# Tuning a nanobody against Vibrio DOPA 4,5-dioxygenase

An aspartate on a surface loop is the landmark of this site on the target, DOPA 4,5-dioxygenase from Vibrio. All three CDR loops of the starting binder, a 122-residue nanobody, reached toward it. The structures and binding outcomes described here were all computed, and none was measured.

Target sequence: MTLPSKGFEHYHAHVYFDQSTLEKATQLRQRIADKFDLVLGRVHNKPVGPHPCWSYQVLFTQEVFEELIAWLDSHRDGLTVLLHPEAGEFLIDHTQRAGWLGEPVALNLGTKD

Starting binder: EVQLLESGGGEVQPGGSLRLSCAASGFTILYYRLSWYRQAPGKQREWVSTITARGSTSYAESVKGRFTISRDNAKNTLYLQMSSLRAEDTAVYYCAKSKVGLKPGSEDDLSWGQGTLVTVKP

Numbering is sequential along each chain and follows no antibody scheme. The loop aspartate is target D37, and beside it lie a strand surface (H10, L59, F60 and T61) and a stretch bearing E63, V64 and E67.

## Step 1: R33Y

Binder R33, in CDR1, formed a salt bridge with target D37. With tyrosine there, the predicted outcome was a looser binder than the starting design, which was kept. The variant had no reliable pose, so the loss of the charge pair is only a plausible explanation.

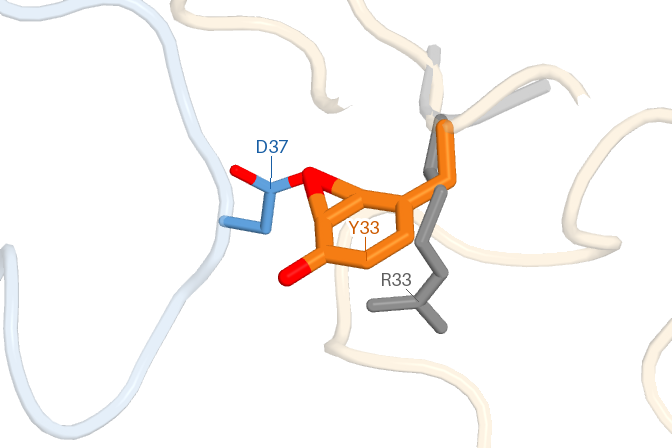
R33Y beside target D37, with the old side chain in gray, the new one in orange and target residues in blue. Dashes in these pictures mark polar contacts in a single prediction; the text follows the consensus of the predictions, so the two can differ.

## Step 2: Y31F

Binder Y31, also in CDR1, lay against target H10, L59, F60 and T61. The Y31F variant was predicted to lose affinity and was dropped. It could not be placed with confidence, but since phenylalanine lacks only the hydroxyl, that group probably contributed.

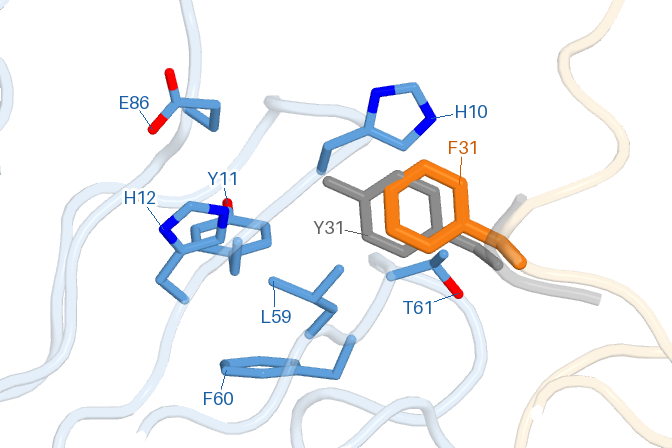
Y31F among target H10, Y11, H12, L59, F60, T61 and E86.

## Step 3: Y31L

This mutation exchanged the same ring on the target's strands for a branched aliphatic side chain. Predicted binding by Y31L trailed that of the best design so far. No dependable pose emerged, although the result suggests that hydrophobicity alone was not enough here.

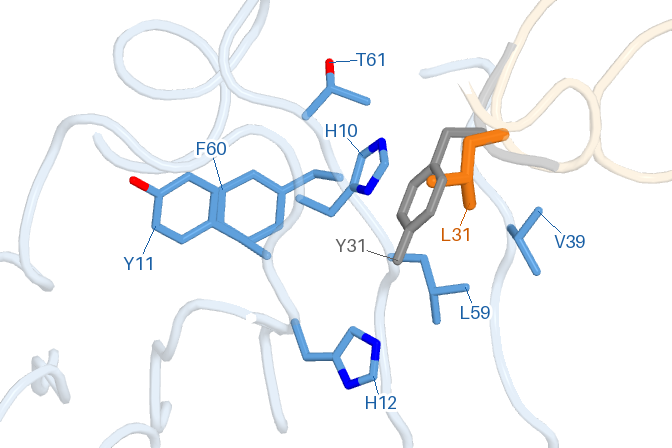
Y31L laid onto the earlier design's pose, near target H10, V39, L59, F60 and T61.

## Step 4: Y32H

The next CDR1 residue, Y32, rested on target T61. With histidine, the binder was modelled as looser, and the starting design stayed in place. The smaller, more polar ring may have covered T61 less well, but the pose was too uncertain to tell.

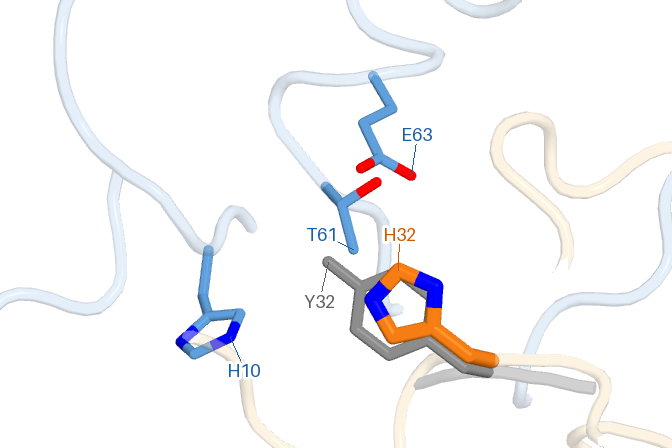
Y32H with target H10, T61 and E63.

## Step 5: V100S

In CDR3, binder V100 packed against target D37 and L38. The V100S variant was predicted to gain a great deal of affinity and became the best design so far.

Serine hydrogen-bonded to target T61, sat against T61 and E63, and made a backbone hydrogen bond to E63. Binder L102 also gained contact with target V64, while binder Y32 and K99 lost their packing on T61 and E63, respectively. A small polar residue probably let CDR3 settle against these polar partners in a way valine could not.

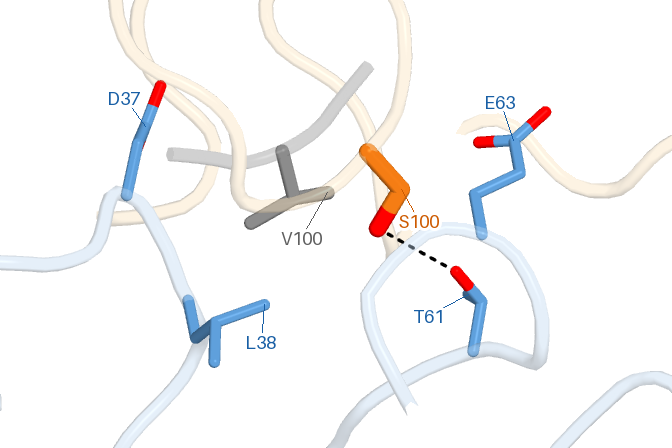
V100S with target D37, L38, T61 and E63.

## Step 6: Y31S

With V100S carried forward, serine replaced the CDR1 tyrosine that covered target H10, L59, F60 and T61. Computed binding fell far behind that of the best design so far. There was no trustworthy pose to inspect, but a hydroxyl without the ring presumably could not span that surface.

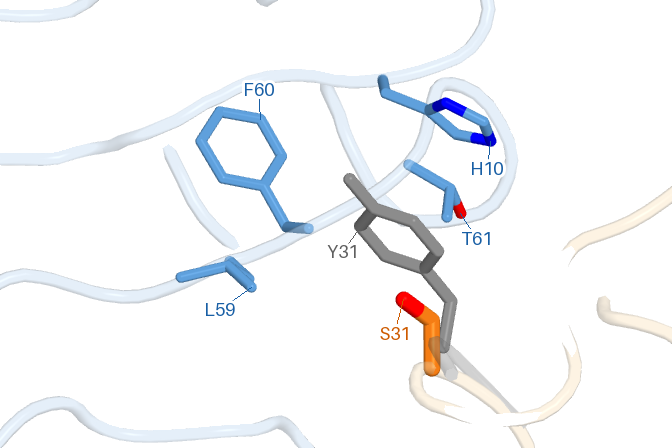
Y31S laid onto the earlier design's pose, with target H10, L59, F60 and T61.

## Step 7: S100T

Binder S100 held hydrogen bonds to target T61 and E63, and threonine added a methyl group while keeping the hydroxyl. The prediction was a looser binder, so serine stayed.

T100 only grazed E63, and the salt bridge from binder K97 to E63 disappeared. New packing by binder Y32 on target T61, and by binder L102 on target F36 and E67, did not compensate. Threonine and valine both branch at the beta carbon, which suggests that this shape fitted poorly.

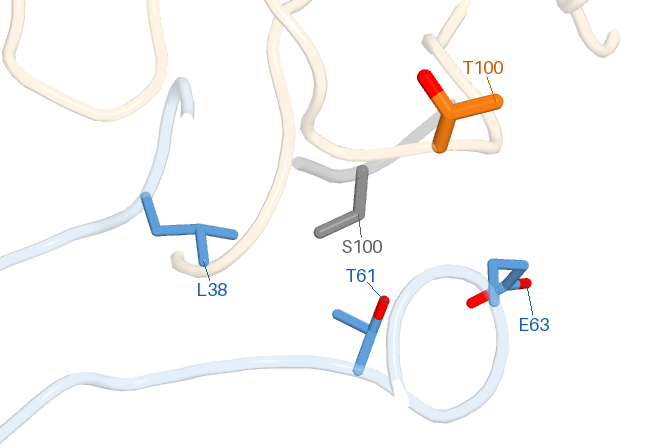
S100T with target L38, T61 and E63.

## Step 8: G101T

Binder G101, in CDR3, lightly brushed target F36, D37, L38 and V64. The G101T variant lost affinity in the prediction and was set aside.

Threonine made only faint contact with F36 and D37. Next door, S100 lost its hydrogen bonds to target T61 and E63, although binder K99 and L102 gained packing on target E63 and K35, respectively. Glycine probably allowed the loop shape that positioned S100.

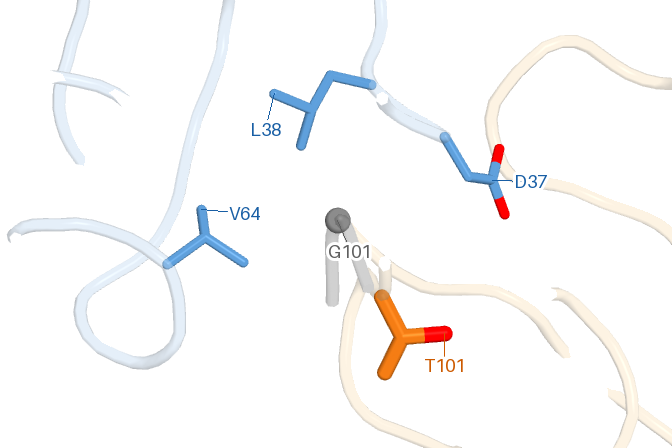
G101T with target D37, L38 and V64.

## Step 9: Y31V

Here a short, branched valine took the place of binder Y31 on the target's strand surface. Modelled binding trailed that of the best design so far by a wide margin. The variant's placement was unreliable, but valine likely lacked the reach and flat face of the ring.

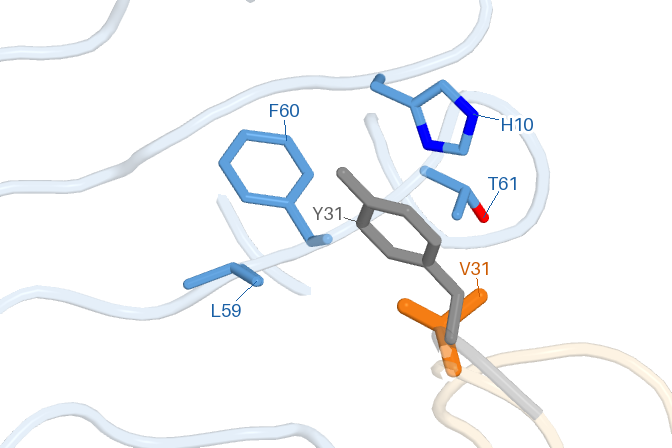
Y31V with target H10, L59, F60 and T61.

## Step 10: L102Y

Binder L102, in CDR3, leaned on target V64. With tyrosine, the binder was predicted to be tighter, and L102Y was carried forward alongside V100S.

Y102 kept the V64 contact and both packed against and hydrogen-bonded to target E67. Binder Y32 also gained a hydrogen bond to target E63. Tyrosine seems suited to a spot where a hydrophobic residue adjoins an acid, offering a ring to one and a hydroxyl to the other.

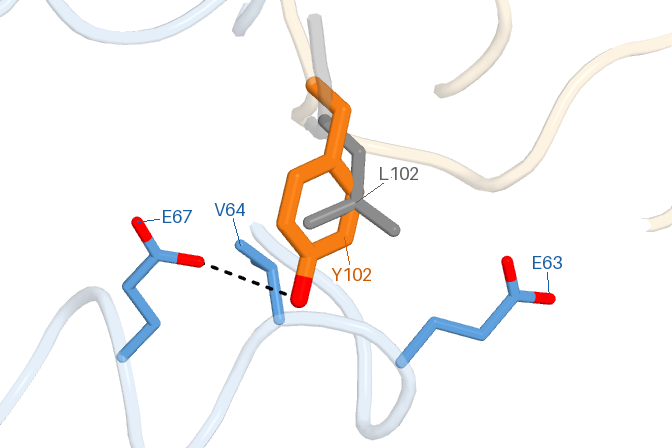
L102Y with target E63, V64 and E67.

## Step 11: Y31L

Leucine again replaced binder Y31 over target H10, L59, F60 and T61, now in the V100S+L102Y background. This variant was predicted to suffer a large loss of affinity and had no convincing pose. The CDR3 mutations had apparently not made the CDR1 tyrosine dispensable.

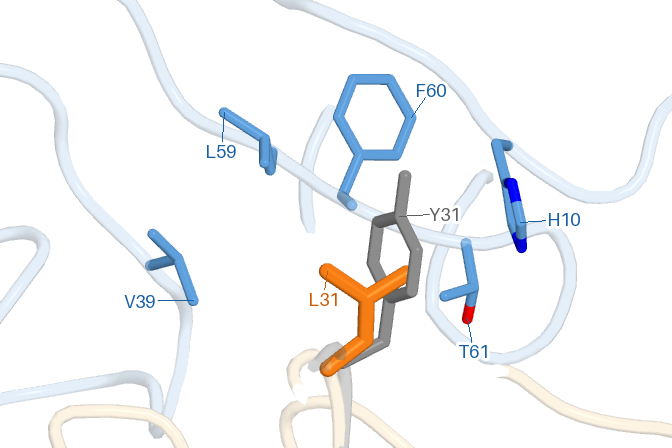
Y31L with target H10, V39, L59, F60 and T61.

## Step 12: R54Q

In CDR2, binder R54 hydrogen-bonded to the backbone of target A33, F36 and L38 and lay against A33 and L38. Predicted binding by R54Q surpassed that of the best design so far, and the mutation was kept.

Glutamine preserved those hydrogen bonds and added one from its own backbone to target D37. Binder K103 came to rest on D37, while binder R33 lost its salt bridge there. The shorter, neutral amide may have satisfied the same backbone groups while allowing a closer fit around the loop.

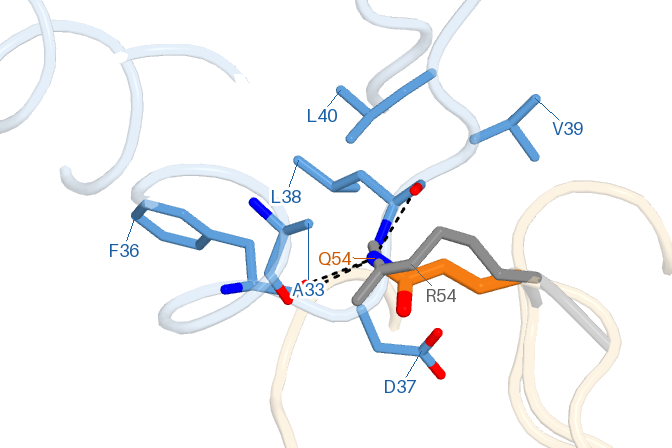
R54Q with target A33, F36, D37, L38, V39 and L40.

## Step 13: G26N

Binder G26, in CDR1, had only a glancing contact with target E9. The computed outcome was a binder about on par with the best design so far, and glycine was retained. Asparagine found no lasting partner on the target, as might be expected at the rim of an interface.

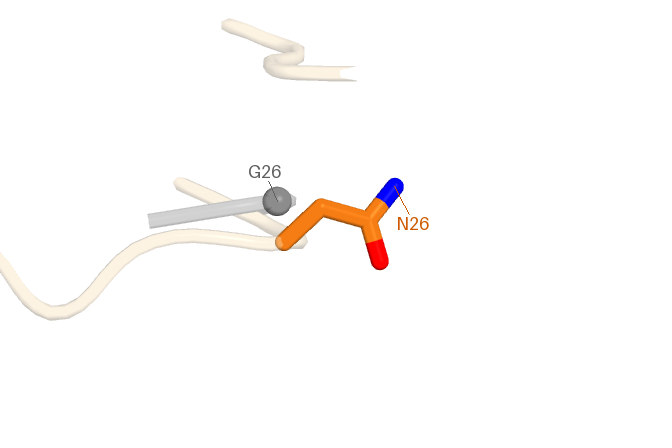
G26N, with no target residue close enough to be drawn.

## Step 14: F27T

The adjacent binder residue, F27, also just skimmed target E9. The F27T variant was predicted to lose affinity and was not kept.

Threonine hydrogen-bonded to E9, and other CDR1 contacts shifted. Binder Y32 left target E63 to bond with E9 and H10, and binder L30 moved from target V39 to L59. Phenylalanine may have supported the shape of CDR1, a role the new hydrogen bonds did not make up for.

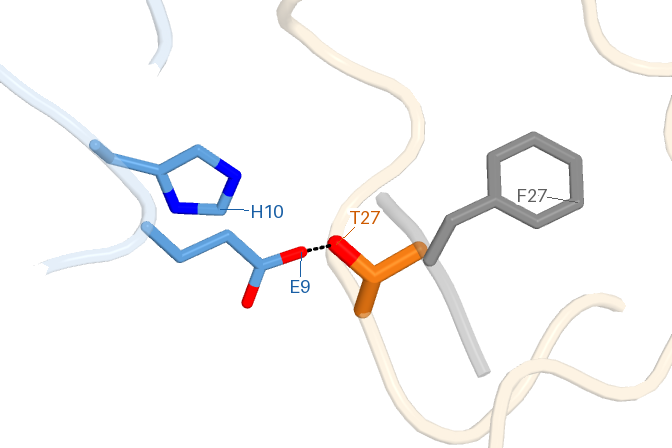
F27T with target E9 and H10.

## Step 15: Q54Y

Binder Q54 was hydrogen-bonded to target A33, F36, D37 and L38. Modelled binding by Q54Y trailed that of the best design so far.

Tyrosine gave up those bonds and packed against target L40. Binder R33 regained its salt bridge with D37, and binder K103 lost its contact there. The rigid ring probably could not present its hydroxyl to the backbone groups that glutamine and arginine had reached.

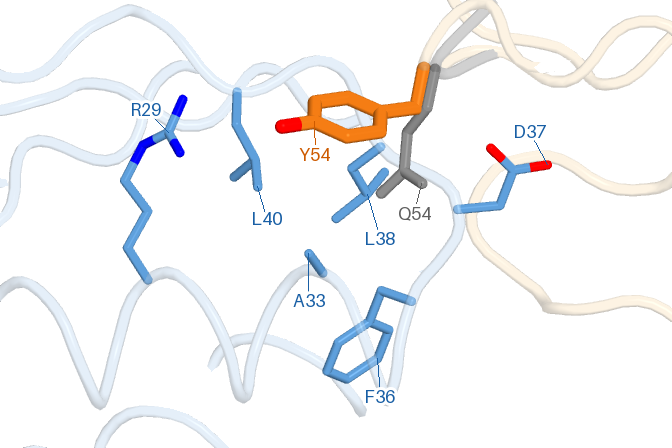
Q54Y with target R29, A33, F36, D37, L38 and L40.

## Step 16: T52R

Binder T52, in CDR2, scarcely touched target D37, and arginine put a positive charge near that acid. The predicted result was a far looser binder, so threonine stayed.

R52 pressed against D37 without forming a salt bridge. Binder Q54 lost its bond to the backbone of target L38, and binder K103 lost its packing on D37. The long side chain likely crowded a loop that already had partners.

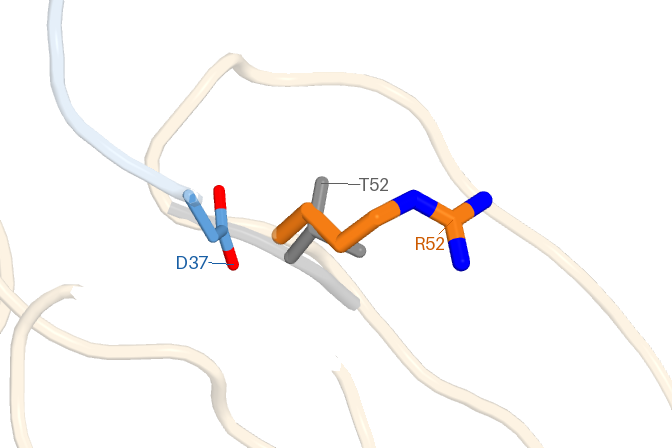
T52R beside target D37.

## Step 17: Q54L

Leucine, similar in size but nonpolar, replaced the binder glutamine that bonded to the backbone of target A33, F36 and L38. The Q54L variant lost a great deal of predicted affinity and was dropped.

L54 kept the backbone hydrogen bond to target D37 and packed against D37, L38 and L40. The other hydrogen bonds vanished, as did binder K103's packing on D37. Hydrophobic contact was apparently a poor substitute for side-chain donors.

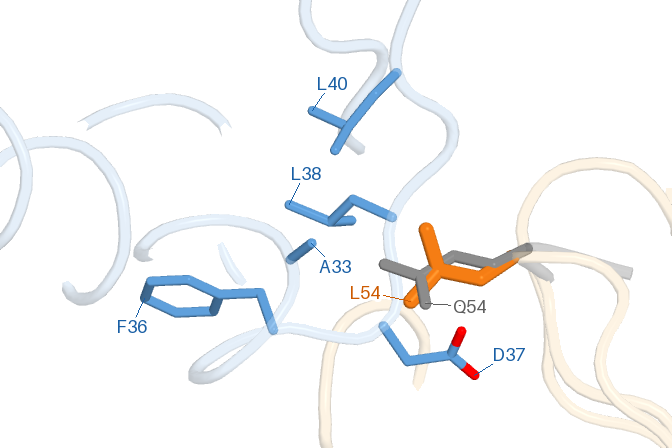
Q54L with target A33, F36, D37, L38 and L40.

## The resulting design

The best design overall was V100S+L102Y+R54Q. It was predicted to bind far better than the starting design, and its interface was modelled with confidence.

Final binder: EVQLLESGGGEVQPGGSLRLSCAASGFTILYYRLSWYRQAPGKQREWVSTITAQGSTSYAESVKGRFTISRDNAKNTLYLQMSSLRAEDTAVYYCAKSKSGYKPGSEDDLSWGQGTLVTVKP

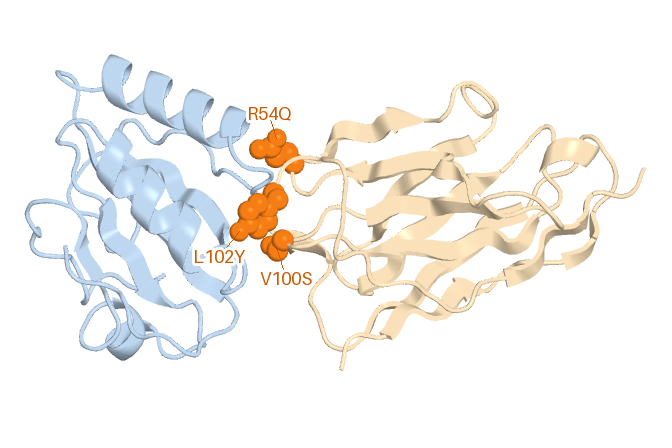
The whole final complex, with the target in pale blue, the binder in pale orange and the side chains that differ from the start as orange spheres.

## What this target wants from a binder

On the strand surface formed by target H10, L59, F60 and T61, the predictions favor tyrosine at binder position 31. Both ring and hydroxyl seem to matter, since phenylalanine, leucine, valine and serine all fared worse. Elsewhere in CDR1 they favor keeping F27 and Y32, while position 26 tolerated asparagine. Binder R33 beat tyrosine in the starting design, though its salt bridge was absent from the final one.

At the target's D37 loop, they favor hydrogen bonds involving the backbone. Binder position 54 did best with a flexible donor, glutamine ahead of arginine, and binder A53, G101 and K103 also engaged this loop. The predictions argue against leucine or tyrosine at 54 and against arginine at 52, despite the nearby negative charge.

Along target T61, E63, V64 and E67, they favor a CDR3 with a small, unbranched serine at 100, glycine at 101 and a tyrosine at 102 that can both pack and hydrogen-bond. They disfavor beta-branched side chains at 100 or 101, which appeared to cost the hydrogen bonds to target T61 and E63.